The target is a glutathione S-transferase C-terminal domain-containing protein from Alphaproteobacteria, possibly just one domain of it.

Target sequence: KYRRQDWYPTEAPEEAAVVQWLMVAESEIARGPNDARLHDKFGYQIDVAGARAKAGRILEVLEQHLSTRDWLEVGRPTIADIACFPYVALSHEGGVSLEPYRAVRGWVDRIKALPDFTPMPAI

Starting nanobody (VHH), numbered sequentially along the chain: QVQLQESGGGLVQPGGSLRLSCAASGRTDNILIVSWFRQAPGKEREFVAVALWRRGTPFYADSVQGRFTVSRDDAKNTVYLQMNSLKPEDTAVYYCAIRVLLSLPNLRKYWGQGTQVTVSS

Structure prediction before any mutation:
Amino acid sequence: KYRRQDWYPTEAPEEAAVVQWLMVAESEIARGPNDARLHDKFGYQIDVAGARAKAGRILEVLEQHLSTRDWLEVGRPTIADIACFPYVALSHEGGVSLEPYRAVRGWVDRIKALPDFTPMPAI
Amino acid sequence: QVQLQESGGGLVQPGGSLRLSCAASGRTDNILIVSWFRQAPGKEREFVAVALWRRGTPFYADSVQGRFTVSRDDAKNTVYLQMNSLKPEDTAVYYCAIRVLLSLPNLRKYWGQGTQVTVSS
């Protein structure tokens, strides 16, 4: 069971960095890998080529960022990681493979190894 | 479960102000994130703002930065979007959304029903 304070940053600079990743989750991840998945799996009317291109761009950003870090910010799992995780982990359902993104795949595995992780369909 | 109720929309002249409310009820203990989105007719839903549910500095879309402000009333489990210097292009249905941690890694998103904002001479 997870309490709110366990996933929040504790200092103002950490908080700002975490909130920026929340924006990424709500914008670039939503418009890239999530939109591609909505098209491929659920038949939504989406410019899927555009969504896949956006997915590649955000996955490259994540790969570079995670190449020197275990977690998105703070040096520990936070709400930033959990907010970004589902649609990145499910990007293959929208035709976007994580195979080229070794650091992203490592990060996905670290999240799956967290205590009390509950498997979800296709993850 | 949790329910969201948006309110505060309406018709306003360019340059005017409105304050939207997003009130949460039900099981609110594990709400972690609040976001505002908007959707104009014929356009894709667009991100407006995101914040931690109870504290901290929000992050805003470039198009509203400096004009819109998120604030909170913790006693009422309510988040506000203060919209100043409104322009006709701000016309849209505005939605609040929250993310609730149900179990790791399930950070479930819940949407409000939306409130109409119309900026017109």
């Amino acid at each position: 069971k997870y309490r709110r304070q366990d996933w929040y940053p504790t200092e103002a600079p950490e908080e700002a960095a975490v909130v920026q990743w929340l924006m990424v989750a709500e914008s670039e991840i939503a418009r890239g890998p999530n939109d591609a998945r909505l098209h491929d799996k659920f038949g939504y009317q989406i410019d899927v080529a555009g969504a896949r291109a956006k997915a590649g761009r955000i996955l490259e950003v994540l790969e570079q960022h995670l190449s020197t870090r275990d977690w998105l910010e703070v040096g520990r799992p936070t709400i930033a990681d959990i907010a970004c995780f589902p649609y990145v982990a499910l990007s293959h359902e929208g035709g976007v493979s994580l195979e080229p993104y070794r650091a992203v795949r490592g990060w996905v595995d670290r999240i799956k190894a967290l205590p009390d992780f509950t498997p979800m369909p296709a993850i | 479960q949790v329910q969201l109720q948006e309110s505060g929309g309406g018709l306003v002249q360019p340059g005017g102000s409105l304050r939207l409310s997003c009130a949460a009820s039900g099981r609110t203990d594990n709400i972690l994130i609040v976001s505002w989105f908007r959707q104009a007719p014929g356009k894709e839903r667009e991100f407006v703002a995101v914040a931690l549910w109870r504290r901290g500095t929000p992050f805003y879309a470039d198009s509203v930065q400096g004009r819109f402000t998120v604030s909170r009333d913790d006693a009422k489990n309510t988040v506000y979007l203060q919209m100043n210097s409104l322009k006709p292009e701000d016309t849209a249905v505005y939605y609040c959304a929250i993310r609730v941690l149900l179990s790791l890694p399930n950070l479930r998103k819940y949407w409000g029903q939306g409130t109409q904002v119309t900026v017109s001479s």

All structures and binding outcomes here come from computational prediction, and none was measured in an experiment.

## Trial 1: I31->M

With I31->M in CDR1, the predicted association of the nanobody with the target seemed to hold. The original isoleucine only grazed the target's R4 and Y8, and methionine did the same. Both side chains are hydrophobic, and exchanging them where so little surface is buried probably left little to gain or lose. The starting sequence remained the best design so far.

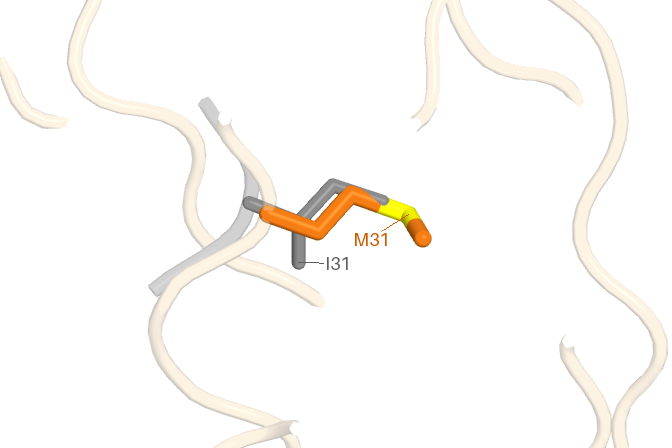
The I31->M site, with no target residue near enough to be drawn; close-ups show the old side chain in gray, the new one in orange and target residues in blue. Throughout, dashed lines are the polar contacts of just the one model drawn; the text follows the consensus of the predictions, so the two can differ.

## Trial 2: R99->F

Compared with the best design so far, the R99->F variant was predicted to bind far more weakly. R99, in CDR3, had formed a salt bridge with E26 on a target helix. With phenylalanine there, the nanobody could not be placed reliably on the target, so there were no new contacts to inspect.

The mutation both removed a charge and put a rigid, nonpolar ring near an acidic group. Either could have been costly, and this trial alone could not separate them. R99 was kept.

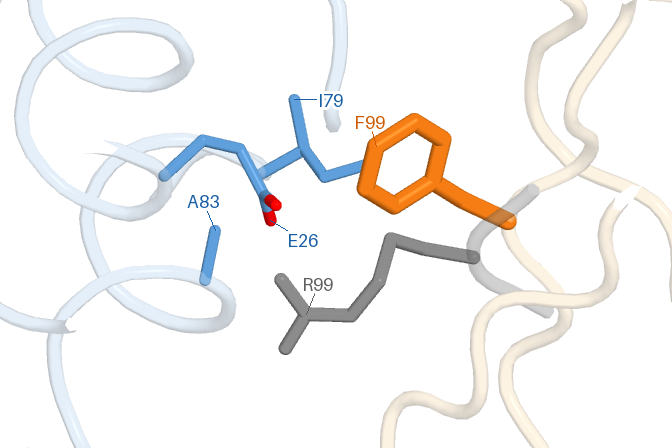
The R99->F mutation with target residues E26, I79 and A83.

## Trial 3: P105->S

The predicted effect of P105->S was to weaken binding greatly. This CDR3 proline had nestled against the target's F85, F117 and M120. Serine kept the contact with F117 and made a hydrogen bond to the backbone of target T118, but no longer reached F85 or M120.

The losses spread further. Binder L104 gave up its backbone hydrogen bond with T118, L101 left target Y2, and L32 lost its backbone hydrogen bond to target Y8. A new contact between binder R55 and target E15 did not compensate. Proline offers a nonpolar ring and restricts the backbone, so it probably both filled this patch and shaped the loop. The mutation was dropped.

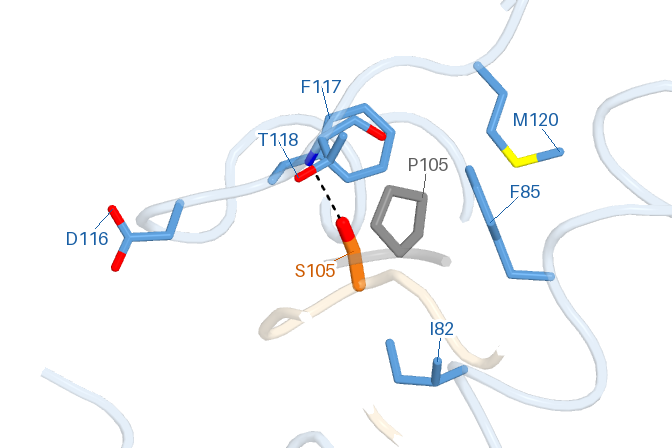
The P105->S mutation with nearby target residues, including F85, F117, T118 and M120.

## Trial 4: V50->W

Relative to the best design so far, V50->W greatly weakened the predicted association. V50, in CDR2, had rested against L22 and M23 on a target helix, and the tryptophan variant gave no trustworthy model of the complex.

Tryptophan is hydrophobic, like this surface, but it is much larger than valine. The likely problem was space: a bulky ring at an already snug contact can hold the surrounding surfaces apart. Valine stayed.

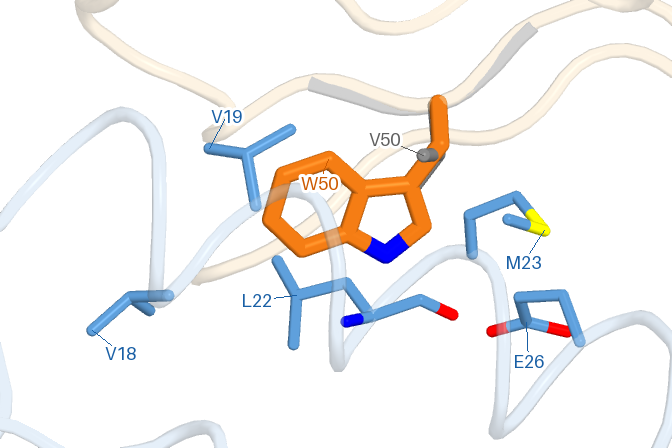
The V50->W variant laid onto the earlier design's pose, with target residues V18, V19, L22, M23 and E26.

## Trial 5: L52->F

With L52->F, also in CDR2, the modelled association seemed to deteriorate. Leucine had touched the target's Y8, E15 and V19. Phenylalanine kept E15 but exchanged Y8 and V19 for P9, V18 and L22, while binder F59 picked up a contact with V19.

The ring thus found new neighbours without improving the prediction. A branched leucine may fit the space between the Y8 loop and the helix better than a flat aromatic group does. L52 was retained.

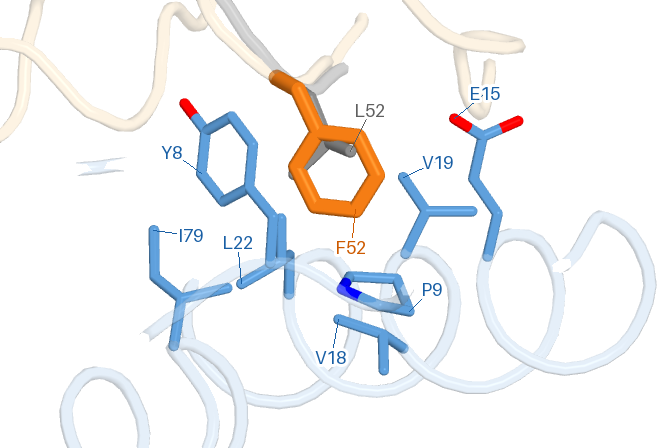
The L52->F mutation with nearby target residues, including Y8, P9, E15, V18, V19 and L22.

## Trial 6: L101->T

Set against the best design so far, the L101->T variant was expected to bind much more weakly. L101, in CDR3, had leaned on the ring of target Y2, whereas the shorter, more polar threonine only brushed target R4.

Binder L104 also lost its contacts with target I82 and L114, and L32 lost its backbone hydrogen bond to target Y8. New contacts from binder R99 to target A83 and from F59 to target V19 did not make up for this. The pattern suggested that a sizeable nonpolar side chain at 101 helps to seat the neighbouring parts of the loop. Threonine was not carried forward.

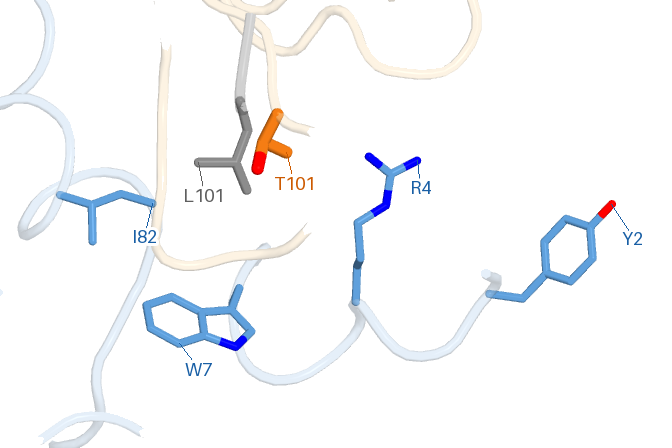
The L101->T mutation with target residues Y2, R4, W7 and I82.

## Trial 7: L107->S

What L107->S did to predicted binding was weaken it severely. This CDR3 leucine had covered I82 and A83 on a target helix. Once it was replaced by serine, no dependable binding arrangement emerged.

Serine is too short to cover the same surface, and its hydroxyl gains little from nonpolar side chains. Leucine probably supplied hydrophobic burial on which the placement of CDR3 depended, and it was kept.

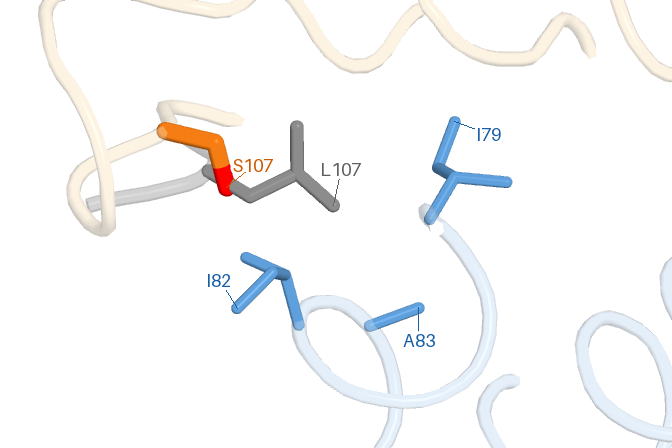
The L107->S variant laid onto the earlier design's pose, with target residues I79, I82 and A83.

## Trial 8: L101->D

Relative to the best design so far, L101->D sharply weakened the computed association. In place of a complex with leucine against target Y2, the prediction gave only an uncertain placement.

Aspartate is short and charged, and burying it near the target's Y2, W7 and I82 would mean stripping away water with no obvious positive partner in return. Together with the threonine result, this suggested that small polar residues suit position 101 poorly. The starting sequence was still the best design so far.

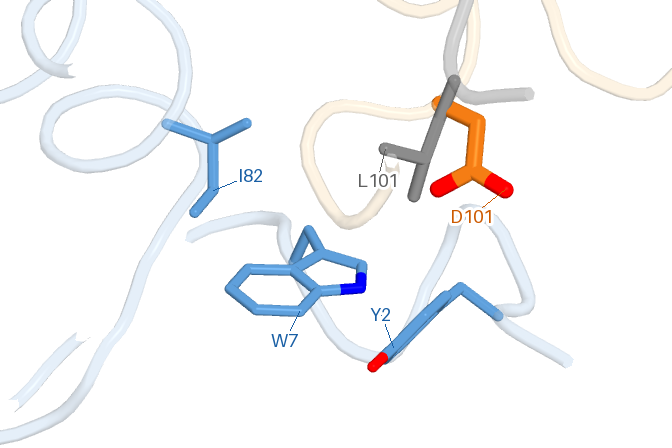
The L101->D variant laid onto the earlier design's pose, with target residues Y2, W7 and I82.

## Trial 9: R99->E

With R99->E, the predicted association seemed to improve. The salt bridge from R99 to target E26 disappeared, leaving the new glutamate close to a residue of the same charge. That would ordinarily be unfavourable, so the local contact did not explain the result.

Elsewhere, backbone hydrogen bonds appeared from binder I31 to target R4, W53 to target Y8, and L104 to target Y2, although L104 lost contact with target D116. The loops may have settled differently, and binder K109 still offered E26 a positive partner. Since glutamate was favoured and phenylalanine was not, the earlier loss was unlikely to reflect the missing salt bridge alone; this position may need a flexible, polar side chain. The R99->E variant became the best design so far.

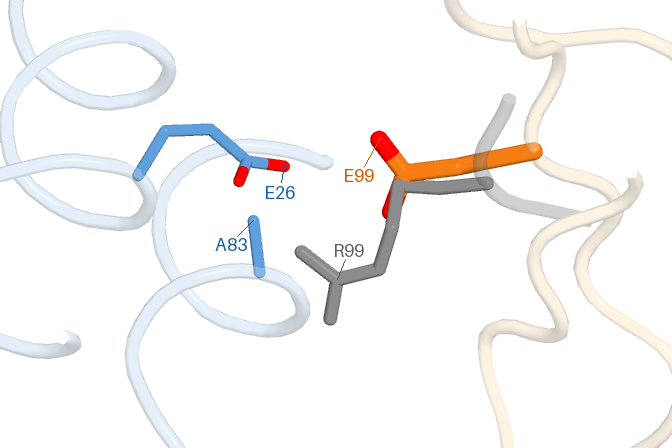
The R99->E mutation with target residues E26 and A83.

## Trial 10: L32->S

Between the L32->S variant and the best design so far, the variant was the weaker predicted binder. L32, in CDR1, had lain against the target's R4, Y8 and I79 and made a backbone hydrogen bond to Y8. Serine still touched Y8 and I79 and hydrogen-bonded to Y8, but lost R4.

Backbone hydrogen bonds from binder T28 to target R4 and from W53 to target Y8 also vanished, while binder R54 was no longer close to the like-charged R4. Leucine's bulk probably helped hold this end of the interface together in a way that a hydroxyl could not. The mutation was set aside.

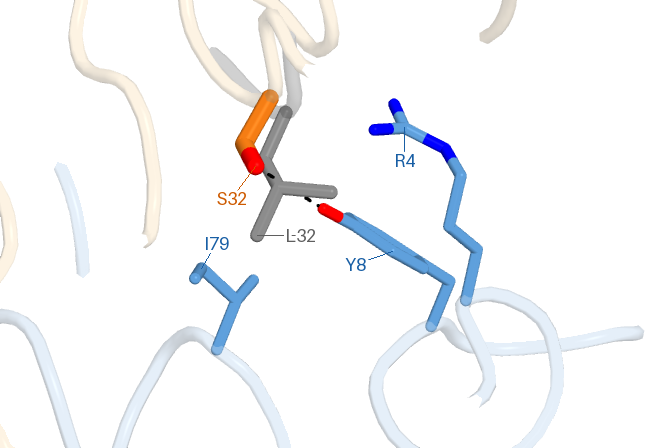
The L32->S mutation with target residues R4, Y8 and I79.

## Trial 11: I31->T

The modelled effect of I31->T was to weaken binding. In the best design so far, I31 made a backbone hydrogen bond to target R4, and threonine preserved it. The differences lay elsewhere: binder L32 gained a contact with target W7, but L101 and L104 both lost touch with target Y2, including L104's backbone hydrogen bond.

The contacts at position 31 itself did not account for this. Methionine had been tolerated in the starting design, so a larger nonpolar residue here may support the loops indirectly. I31 stayed.

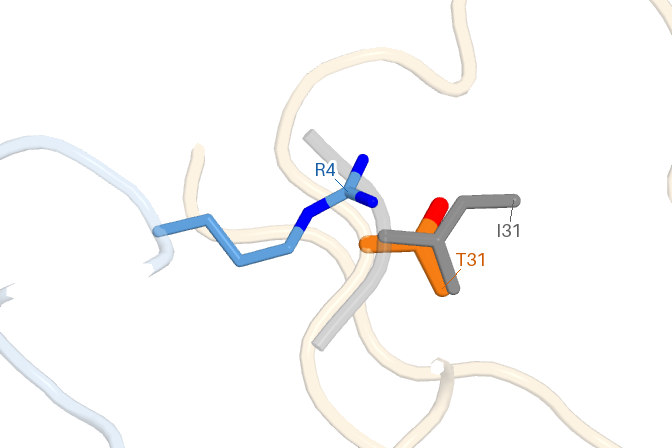
The I31->T mutation with target residue R4.

## Trial 12: L101->F

Relative to the best design so far, L101->F strengthened the predicted association. By this stage, leucine touched both Y2 and W7 of the target, and phenylalanine kept those partners. Binder L32 gained a contact with W7 and R54 made a backbone hydrogen bond to target Y8, while L104 lost its backbone hydrogen bond to Y2.

A broader aromatic face plausibly fitted the tyrosine and tryptophan rings better. That reading agreed with the other variants at 101, where threonine and aspartate had offered less nonpolar surface and fared much worse. L101->F was carried forward alongside R99->E.

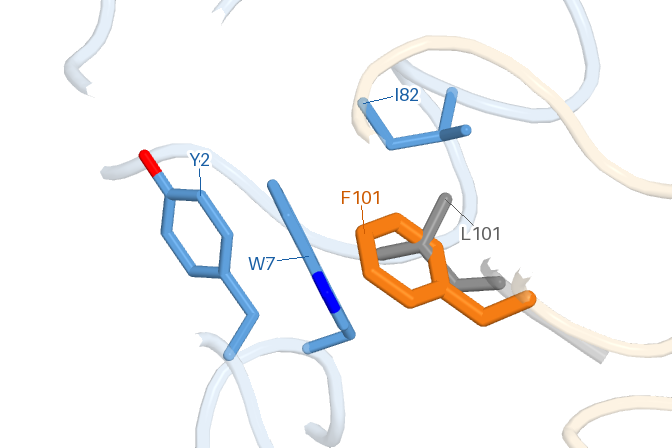
The L101->F mutation with target residues Y2, W7 and I82.

## Trial 13: G56->S

With G56->S in CDR2, the computed association seemed to improve. Glycine had made only glancing contact with target E15, whereas serine formed a backbone hydrogen bond to it. Its neighbours joined in: binder R55 settled against E15, and T57 hydrogen-bonded to it through both backbone and side chain. Binder R54 lost its contact with target R4 and its backbone hydrogen bond to target Y8.

Because the new bond at 56 came from the backbone, the benefit may have been conformational. Serine is less flexible than glycine and could favour a turn that points hydrogen-bond donors at the glutamate. The best design so far now carried G56->S + R99->E + L101->F.

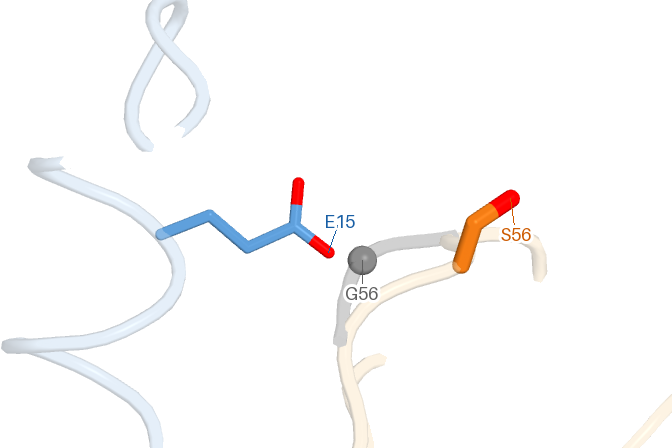
The G56->S mutation with target residue E15.

## Trial 14: P58->S

Compared with the best design so far, the P58->S variant was predicted to bind less tightly. Both proline and serine at this CDR2 position only skimmed target V19, but binder S56 lost its backbone hydrogen bond to target E15.

In the framework, F47 gained a contact with target E26, and E44 formed a salt bridge with target R31 while also approaching the like-charged D35. Proline may have mattered mainly by bracing the turn that faces E15, showing how a residue with little direct contact can still contribute. P58 was kept.

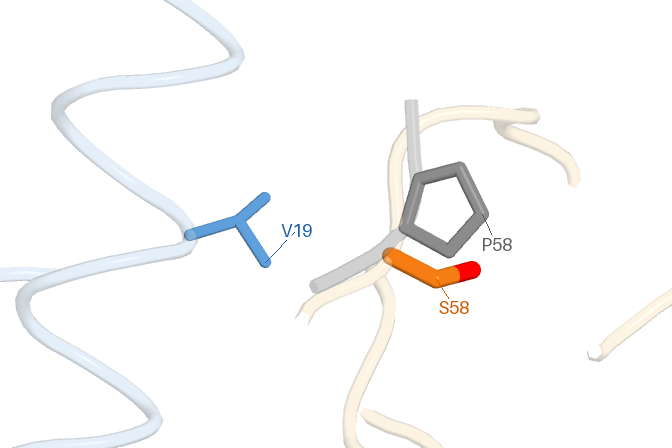
The P58->S mutation with target residue V19.

## Trial 15: L107->G

What L107->G did to the expected binding was weaken it drastically. Leucine by now lay across the target's I79, I82 and A83, and the glycine variant could not be positioned with any certainty.

Glycine removes the side chain altogether and loosens the backbone. Since serine had given a similar result, the simplest inference was that this patch needs a substantial hydrophobic residue to cover it. The mutation was not adopted.

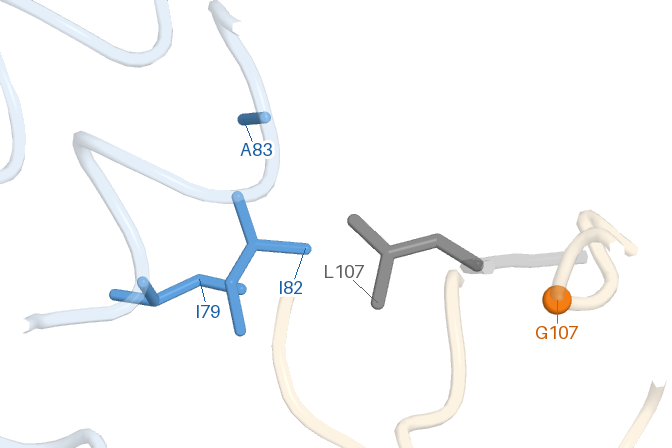
The L107->G variant laid onto the earlier design's pose, with target residues I79, I82 and A83.

## What the predictions favour

The best design overall carried G56->S + R99->E + L101->F. It was predicted to bind far better than the starting nanobody, with a confidently modelled interface.

Final sequence: QVQLQESGGGLVQPGGSLRLSCAASGRTDNILIVSWFRQAPGKEREFVAVALWRRSTPFYADSVQGRFTVSRDDAKNTVYLQMNSLKPEDTAVYYCAIEVFLSLPNLRKYWGQGTQVTVSS

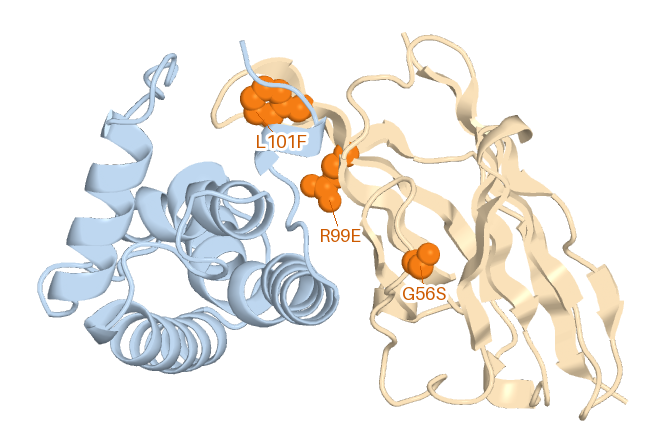
The whole final complex, with the target in pale blue, the binder in pale orange and the side chains that differ from the start as orange spheres.

The predictions favour a hydrophobic CDR3, with an aromatic residue at 101 against the target's Y2, W7 and I82, proline at 105 against F85, F117 and M120, and leucine at 107 over I79, I82 and A83. Binder L104, which was never varied, adds nonpolar contacts and backbone hydrogen bonding with target T118. In CDR1, they favour leucine at 32 against the target's R4, W7, Y8 and I79, and a nonpolar residue at 31.

In CDR2, the preference is for moderate size, with V50 and L52 against the target helix bearing V19, L22 and M23. Target E15 appears best served by binder R55, S56 and T57, probably braced by P58. Near target E26, the predictions favour glutamate at 99 with K109 supplying the salt bridge, although the local charges do not explain that preference.

The changes they disfavour are small or polar residues at 31, 32, 101, 105 and 107, the bulky aromatics tried at 50, 52 and 99, and replacing either proline with serine.